Client: The target is a VOC family protein from Pseudomonadota: MDKNNIGDMAWLDLTVDDAESVRDFYQQVIGWKSDSVSMGDYEDFVMLSPKGGDAQAGICHARGGNAELPPVWLPYFLVADIDQAVSAVEQNGGAMVTDIKSMGSDRYVIVKDPAGAHCALYYKG

My starting nanobody, numbered sequentially along the chain, is: QLQLVESGGGLVQAGGSMRLSCAASRNIGFYAMGWHRQAPGKQRELVAKIDGDRPNYADSVKGRFTISRDNTKNTVYLQMNSLKVEDTAVYYCAADLIFMPATRWGQGTQVTVSS

In silico complex, binder last:
């Protein structure tokens, strides 16, 4: 499945204090499996469908660059221009939760809509 | 845990061809897959990447190398044509979830191009 179009929801991520405990919760409740991702001194998790092993979401520790993130599921939506997207968020009753962050050549930001729901806006560089 | 196993490396004459394979232990549909190489005394460099169906290549290999994937076999290939001595390196398969900041690597396979 190719989720590379502008406007697609391309990822789903959750950042929490105790990612192992929350990983275990979703494994028990949904039947997800997991794969560890090394962050040096700790591990974050890719959650996988029980059949076929397709990646479904990330469950990450609130450490490092993620330390300020709230413990809510964040859909990641692809945008064509991160600066224009942030301007549109502010003009339409939303707010930035973080500053714009970089991941290699990619850029992303956590925002709230006017109802207070959280999401991430992601620019592929 | 996602495991990546490279195969197909070895010794080849300059001007020759070789195909590398990278077998993944599970579905790679959300991963950007790639090949990197490291020559002795040099930094590891990207050779080719495929994200969905979109390939990208380093300038040094454009027109000579082709990356592809077979979703039914969870396998990524690197077809290397018109090989040069400077292509001599250890080639590593890589898998990225670009939304999580970590790359999974294979153990590497040696490619040696003799003149």

Consultant: All structures and outcomes here are computed predictions, untested by experiment.

Client: In the binder's CDR1, F30 rests against the target's M1 and A55. Is binding predicted to be better with F30->K?

Consultant: Yes, far better. K30 still touches A55, reaches the target's W11 and hydrogen-bonds to the A55 backbone. Lysine probably fits because its carbon chain can lie against nonpolar groups while its tip donates a hydrogen bond, which phenylalanine cannot do. This variant becomes the parent, the design that further changes build on.

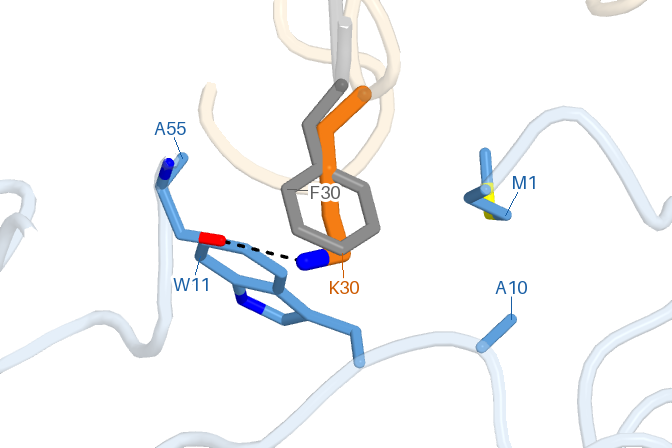
F30->K near target M1, A10, W11 and A55, with the old side chain gray, the new one orange and target residues blue. The close-ups each come from a single predicted structure, whose polar contacts are dashed; a bond that most other predictions lack is treated as absent in the text.

Client: Our L97, in CDR3, touches the target's W11 and V46. How does L97->K compare with the parent?

Consultant: It probably underperforms by a wide margin, so L97 stays. No reliable bound arrangement emerges, leaving no new contacts to read. Pushing a charge into a hydrophobic patch is the likely problem.

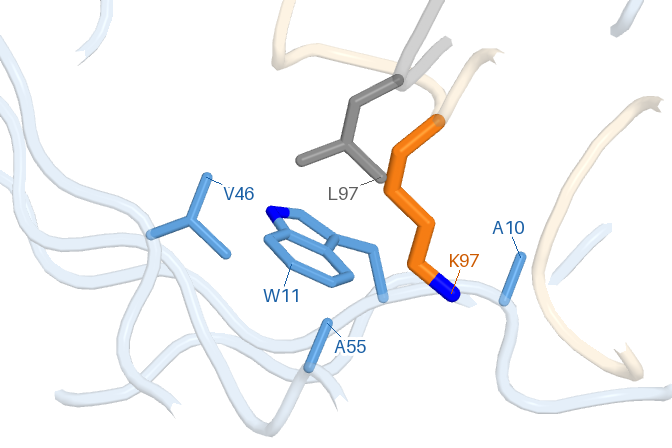
L97->K beside target A10, W11, V46 and A55.

Client: F99 in CDR3 lies against the target's A10, W11 and Y122. Is F99->S predicted to strengthen or weaken binding?

Consultant: Neither; predicted binding stays about the same, and the parent stands. S99 hydrogen-bonds to target D13 and touches Y76, while our I98 takes over A10 and W11. That may offset losing the ring, even though our M100 leaves target W11 and F45, and our D53 nears the target's like-charged D2.

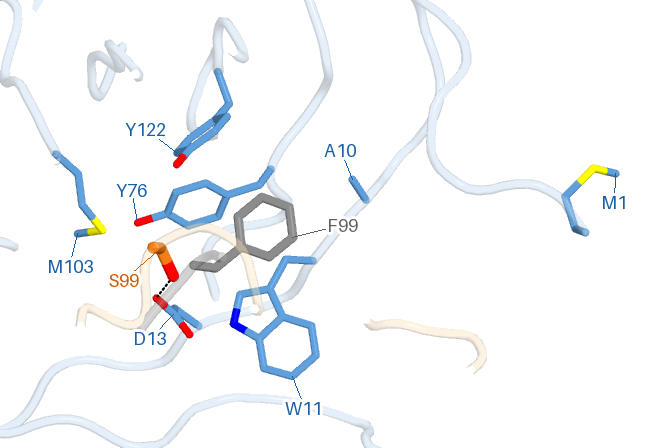
F99->S among target residues including A10, W11, D13, Y76 and Y122.

Client: Next door, our I98 touches the target's K124. Does I98->T do anything to predicted binding at all?

Consultant: Not really, it's neutral, so I98 remains. T98 leans on target Y122 instead. Threonine is branched like isoleucine, and in this parent one contact seems to substitute for the other.

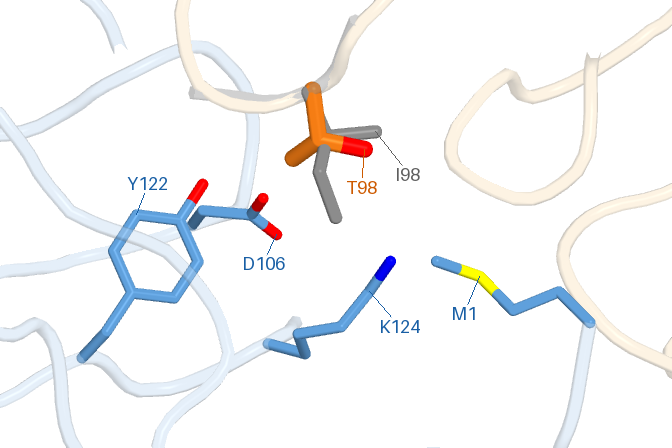
I98->T with target M1, D106, Y122 and K124.

Client: Back at our L97, against target W11 and V46, would you label L97->N a gain, a loss or neutral?

Consultant: A large predicted loss, again without a dependable model of the complex, so we keep leucine. Asparagine is uncharged and close to leucine in size, which suggests that this spot rejects polarity generally, beyond lysine's charge or length.

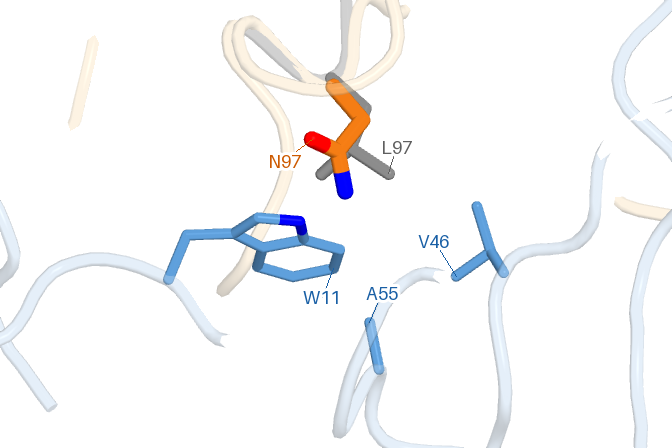
L97->N beside target W11, V46 and A55.

Client: R104 in CDR3 hydrogen-bonds to the backbone of the target's S36. Would ordering R104->S give me a better binder than I have now?

Consultant: Yes, a better binder by prediction, and it becomes the parent. S104 has no lasting contact with the target, while our A102 settles against target V37 and our L97 loses target W11. Removing a long side chain may let the loop sit more comfortably, but the contacts don't clearly explain the gain.

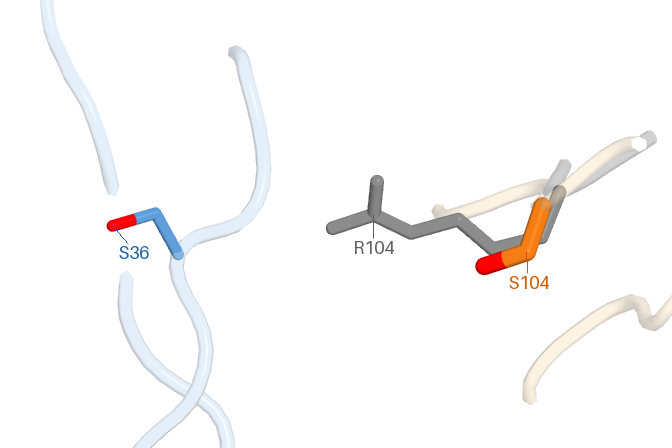
R104->S near target S36.

Client: Our G52, in CDR2, only grazes the target's D2. Does the nanobody bind better with G52->H?

Consultant: No, predicted binding is about the same, and the change is left out. H52 meets target N4, and our I98 picks up target K124. The target's N-terminus may be too mobile for a contact there to count for much.

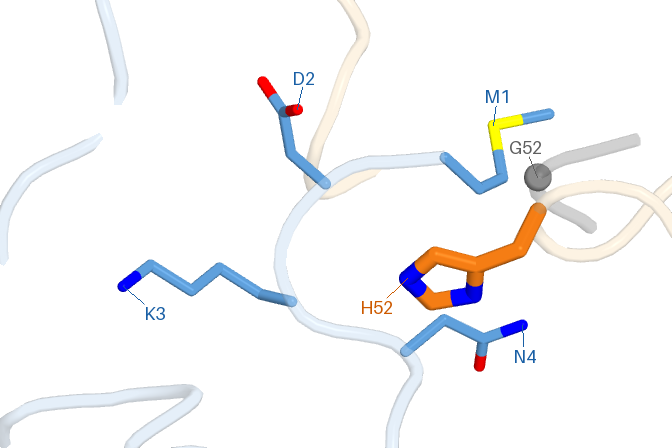
G52->H beside target M1, D2, K3 and N4.

Client: How does G52->V, at that same glycine skimming target D2, compare with the parent?

Consultant: It probably matches the parent, which stays. V52 and our I98 both touch target M1, and our G29 forms backbone hydrogen bonds with M1 and D2. As with histidine, extra contacts at the end of the target's chain seem to add little.

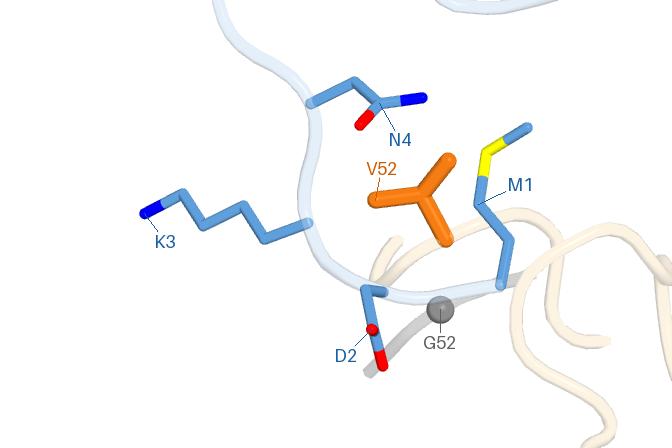
G52->V beside target M1, D2, K3 and N4.

Client: Our F99 still sits on target A10, W11 and Y122. Is F99->Y expected to strengthen or weaken binding?

Consultant: It is predicted to strengthen it, so Y99 joins the parent. Tyrosine keeps those contacts and adds the target's Y76. It probably fills this aromatic site more fully, and its hydroxyl may suit a place that also tolerates serine, although no new hydrogen bond appears.

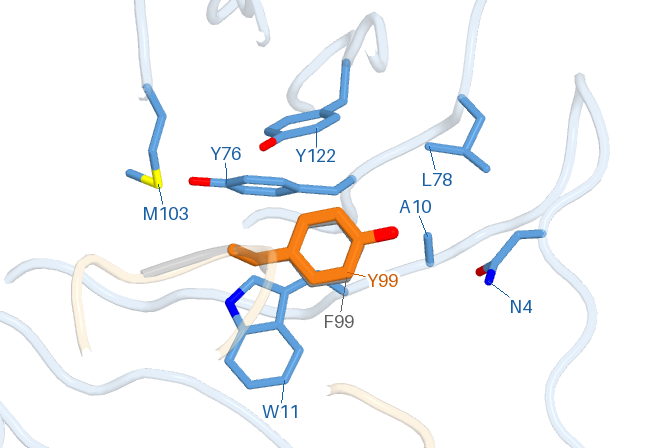
F99->Y among target residues including A10, W11, Y76 and Y122.

Client: With our Y99 against target A10, W11, Y76 and Y122, is Y99->I a gain, a loss or neutral?

Consultant: A predicted loss, so tyrosine stays. I99 keeps the aromatic neighbors but trades target A10 for Y108. Despite some added contacts nearby, our I98 loses its backbone hydrogen bond to target Y122, and our M100 leaves target G58. A branched side chain may seat the loop less well than a flat ring; hydrophobicity alone seems insufficient.

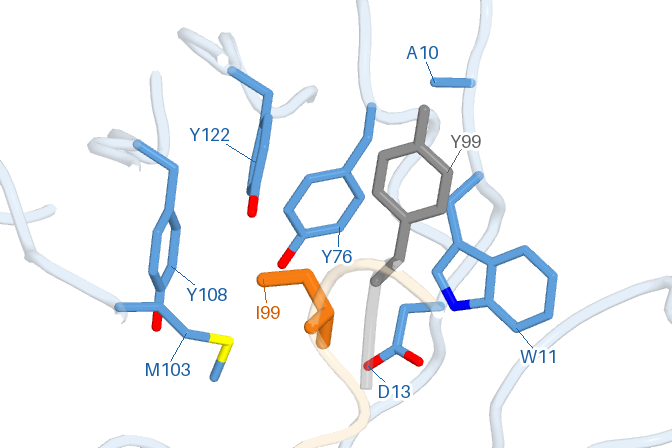
Y99->I among target residues including A10, W11, Y76, Y108 and Y122.

Client: M100 in CDR3 nestles among the target's W11, V37, F45, V46 and G58. Would ordering M100->T get me a better binder?

Consultant: No, a far worse one is predicted, and M100 stays. T100 only brushes target V46 and M103. Our L97 regains target W11, but our A102 loses V37 and our R26 loses its hydrogen bond to target G53. Threonine is probably too short and polar for the pocket that flexible methionine fills.

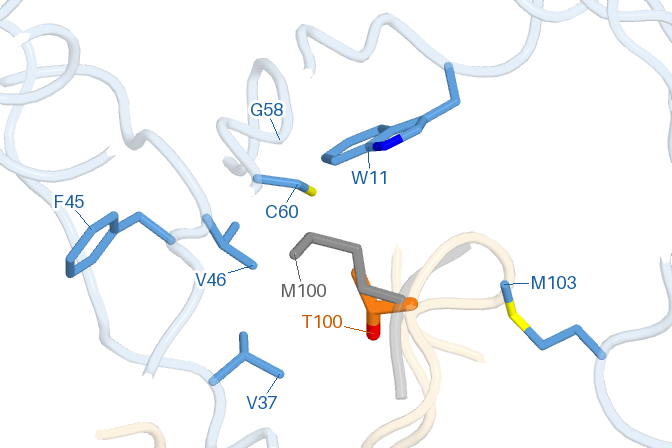
M100->T with target residues including W11, V37, F45, V46 and G58.

Client: In the present parent, I98 hydrogen-bonds through its backbone to target Y122. Is binding better with I98->T in this setting?

Consultant: No, it is predicted to be worse, so we keep I98. T98 lacks that bond and makes only glancing contact with target M103, D106 and Y122. The same change is neutral in the parent without S104 and Y99, so its cost apparently depends on how the surrounding loop sits.

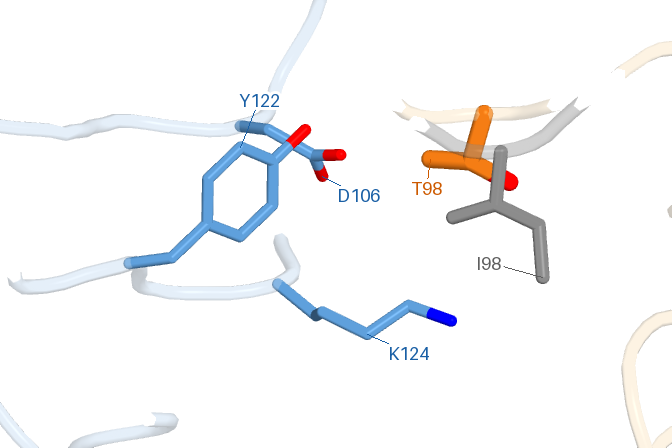
I98->T near target D106, Y122 and K124.

Client: And how does I98->S compare with the parent, given that backbone bond to target Y122?

Consultant: It probably underperforms, and is not kept. S98 preserves the bond and our L97 regains target W11, but our R26 loses its hydrogen bond to target G53. The Y122 bond alone therefore cannot explain both steps. Isoleucine's nonpolar bulk may help shape the loop in this parent, though the contacts don't establish that.

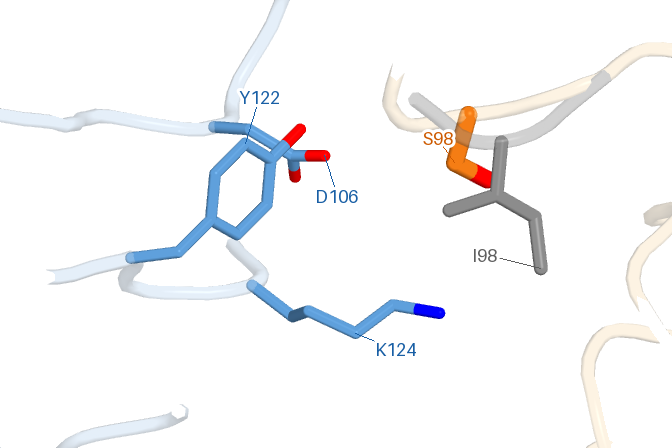
I98->S near target D106, Y122 and K124.

Client: R26 in CDR1 forms a salt bridge with target D35, touches L48 and G53, and hydrogen-bonds to the G53 backbone. Should R26->K strengthen or weaken binding?

Consultant: It is predicted to weaken it, so R26 remains. K26 keeps the salt bridge and still touches G53, but loses L48 and the hydrogen bond. Arginine's broad, flat tip probably serves several partners at once in a way that lysine's cannot.

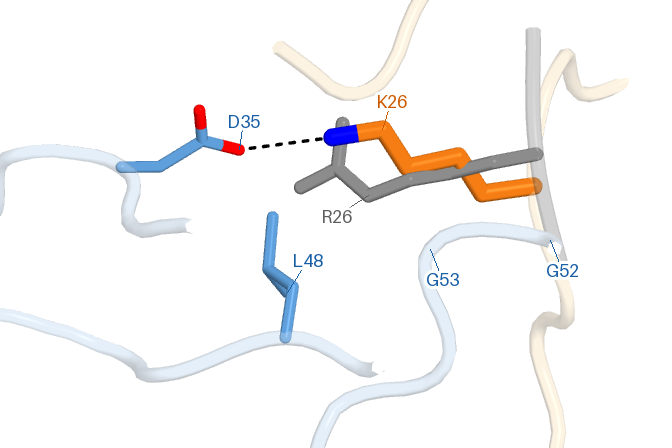
R26->K with target D35, L48, G52 and G53.

Client: Also in CDR1, N27 touches and hydrogen-bonds to target D54, while G29 hardly reaches target D2. Do N27->G and G29->L together do anything to binding?

Consultant: Yes, they are predicted to strengthen it, and both enter the parent. G27 makes a backbone-to-backbone hydrogen bond with the target's G52, L29 lies against D54, and our K30 gains a hydrogen bond to the backbone of target A10. Glycine may let the loop bend while leucine takes over the D54 contact, but this step cannot separate their contributions.

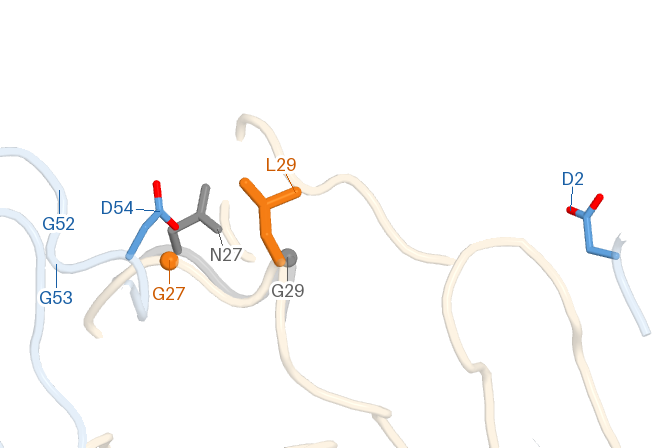
N27->G and G29->L near target D2, G52, G53 and D54.

Client: P101 in CDR3 rests on the target's V37, M39 and M103. Is P101->G a gain, a loss or neutral?

Consultant: Neutral in the predictions, so P101 stays. G101 merely brushes M103. The hydrogen bonds from our K30 to target A10 and our I98 to target Y122 disappear, but our Y99 hydrogen-bonds to target K124, I98 touches that lysine, and L97 regains target W11. These shifts may cancel out.

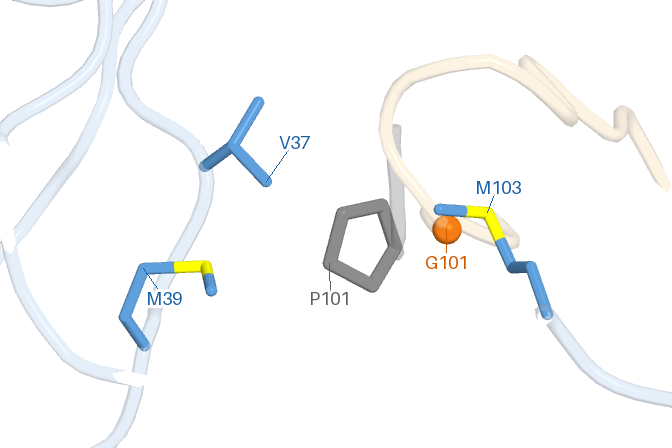
P101->G beside target V37, M39 and M103.

Client: Which design ranks best overall?

Consultant: The one carrying N27->G, G29->L, F30->K, F99->Y and R104->S. It is predicted to bind far better than the start, with a confidently modelled interface: QLQLVESGGGLVQAGGSMRLSCAASRGILKYAMGWHRQAPGKQRELVAKIDGDRPNYADSVKGRFTISRDNTKNTVYLQMNSLKVEDTAVYYCAADLIYMPATSWGQGTQVTVSS

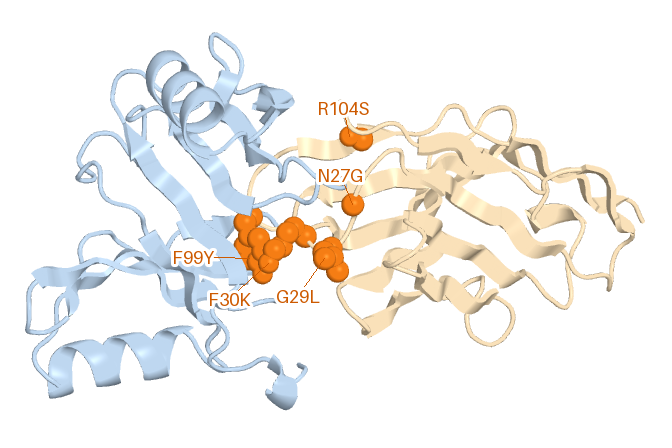
The final complex, with the target pale blue, the binder pale orange and side chains that differ from the start as orange spheres.

Client: So what does this target want from a binder?

Consultant: The predictions favor a largely hydrophobic CDR3 laid over the target's W11, V37, V46, Y76 and Y122. That means leucine at binder position 97, a long nonpolar side chain such as methionine at 100, tyrosine at 99 and isoleucine at 98. Serine is preferred to arginine at 104, while 101 tolerates glycine.

In CDR1 they favor arginine at 26 and lysine at 30, both combining close contact with hydrogen bonding to the target's backbone, plus G27 and L29 as a pair. Our Q1 and L2 also hydrogen-bond to target D35, and our D51 forms a salt bridge with target K124, though no step tests them.

Above all, the predictions argue against polar residues at 97 and a short, polar one at 100. Lysine at 26, isoleucine at 99 and, in the later parent, small polar residues at 98 also do worse, while reaching for the target's N-terminus from binder position 52 brings no predicted benefit.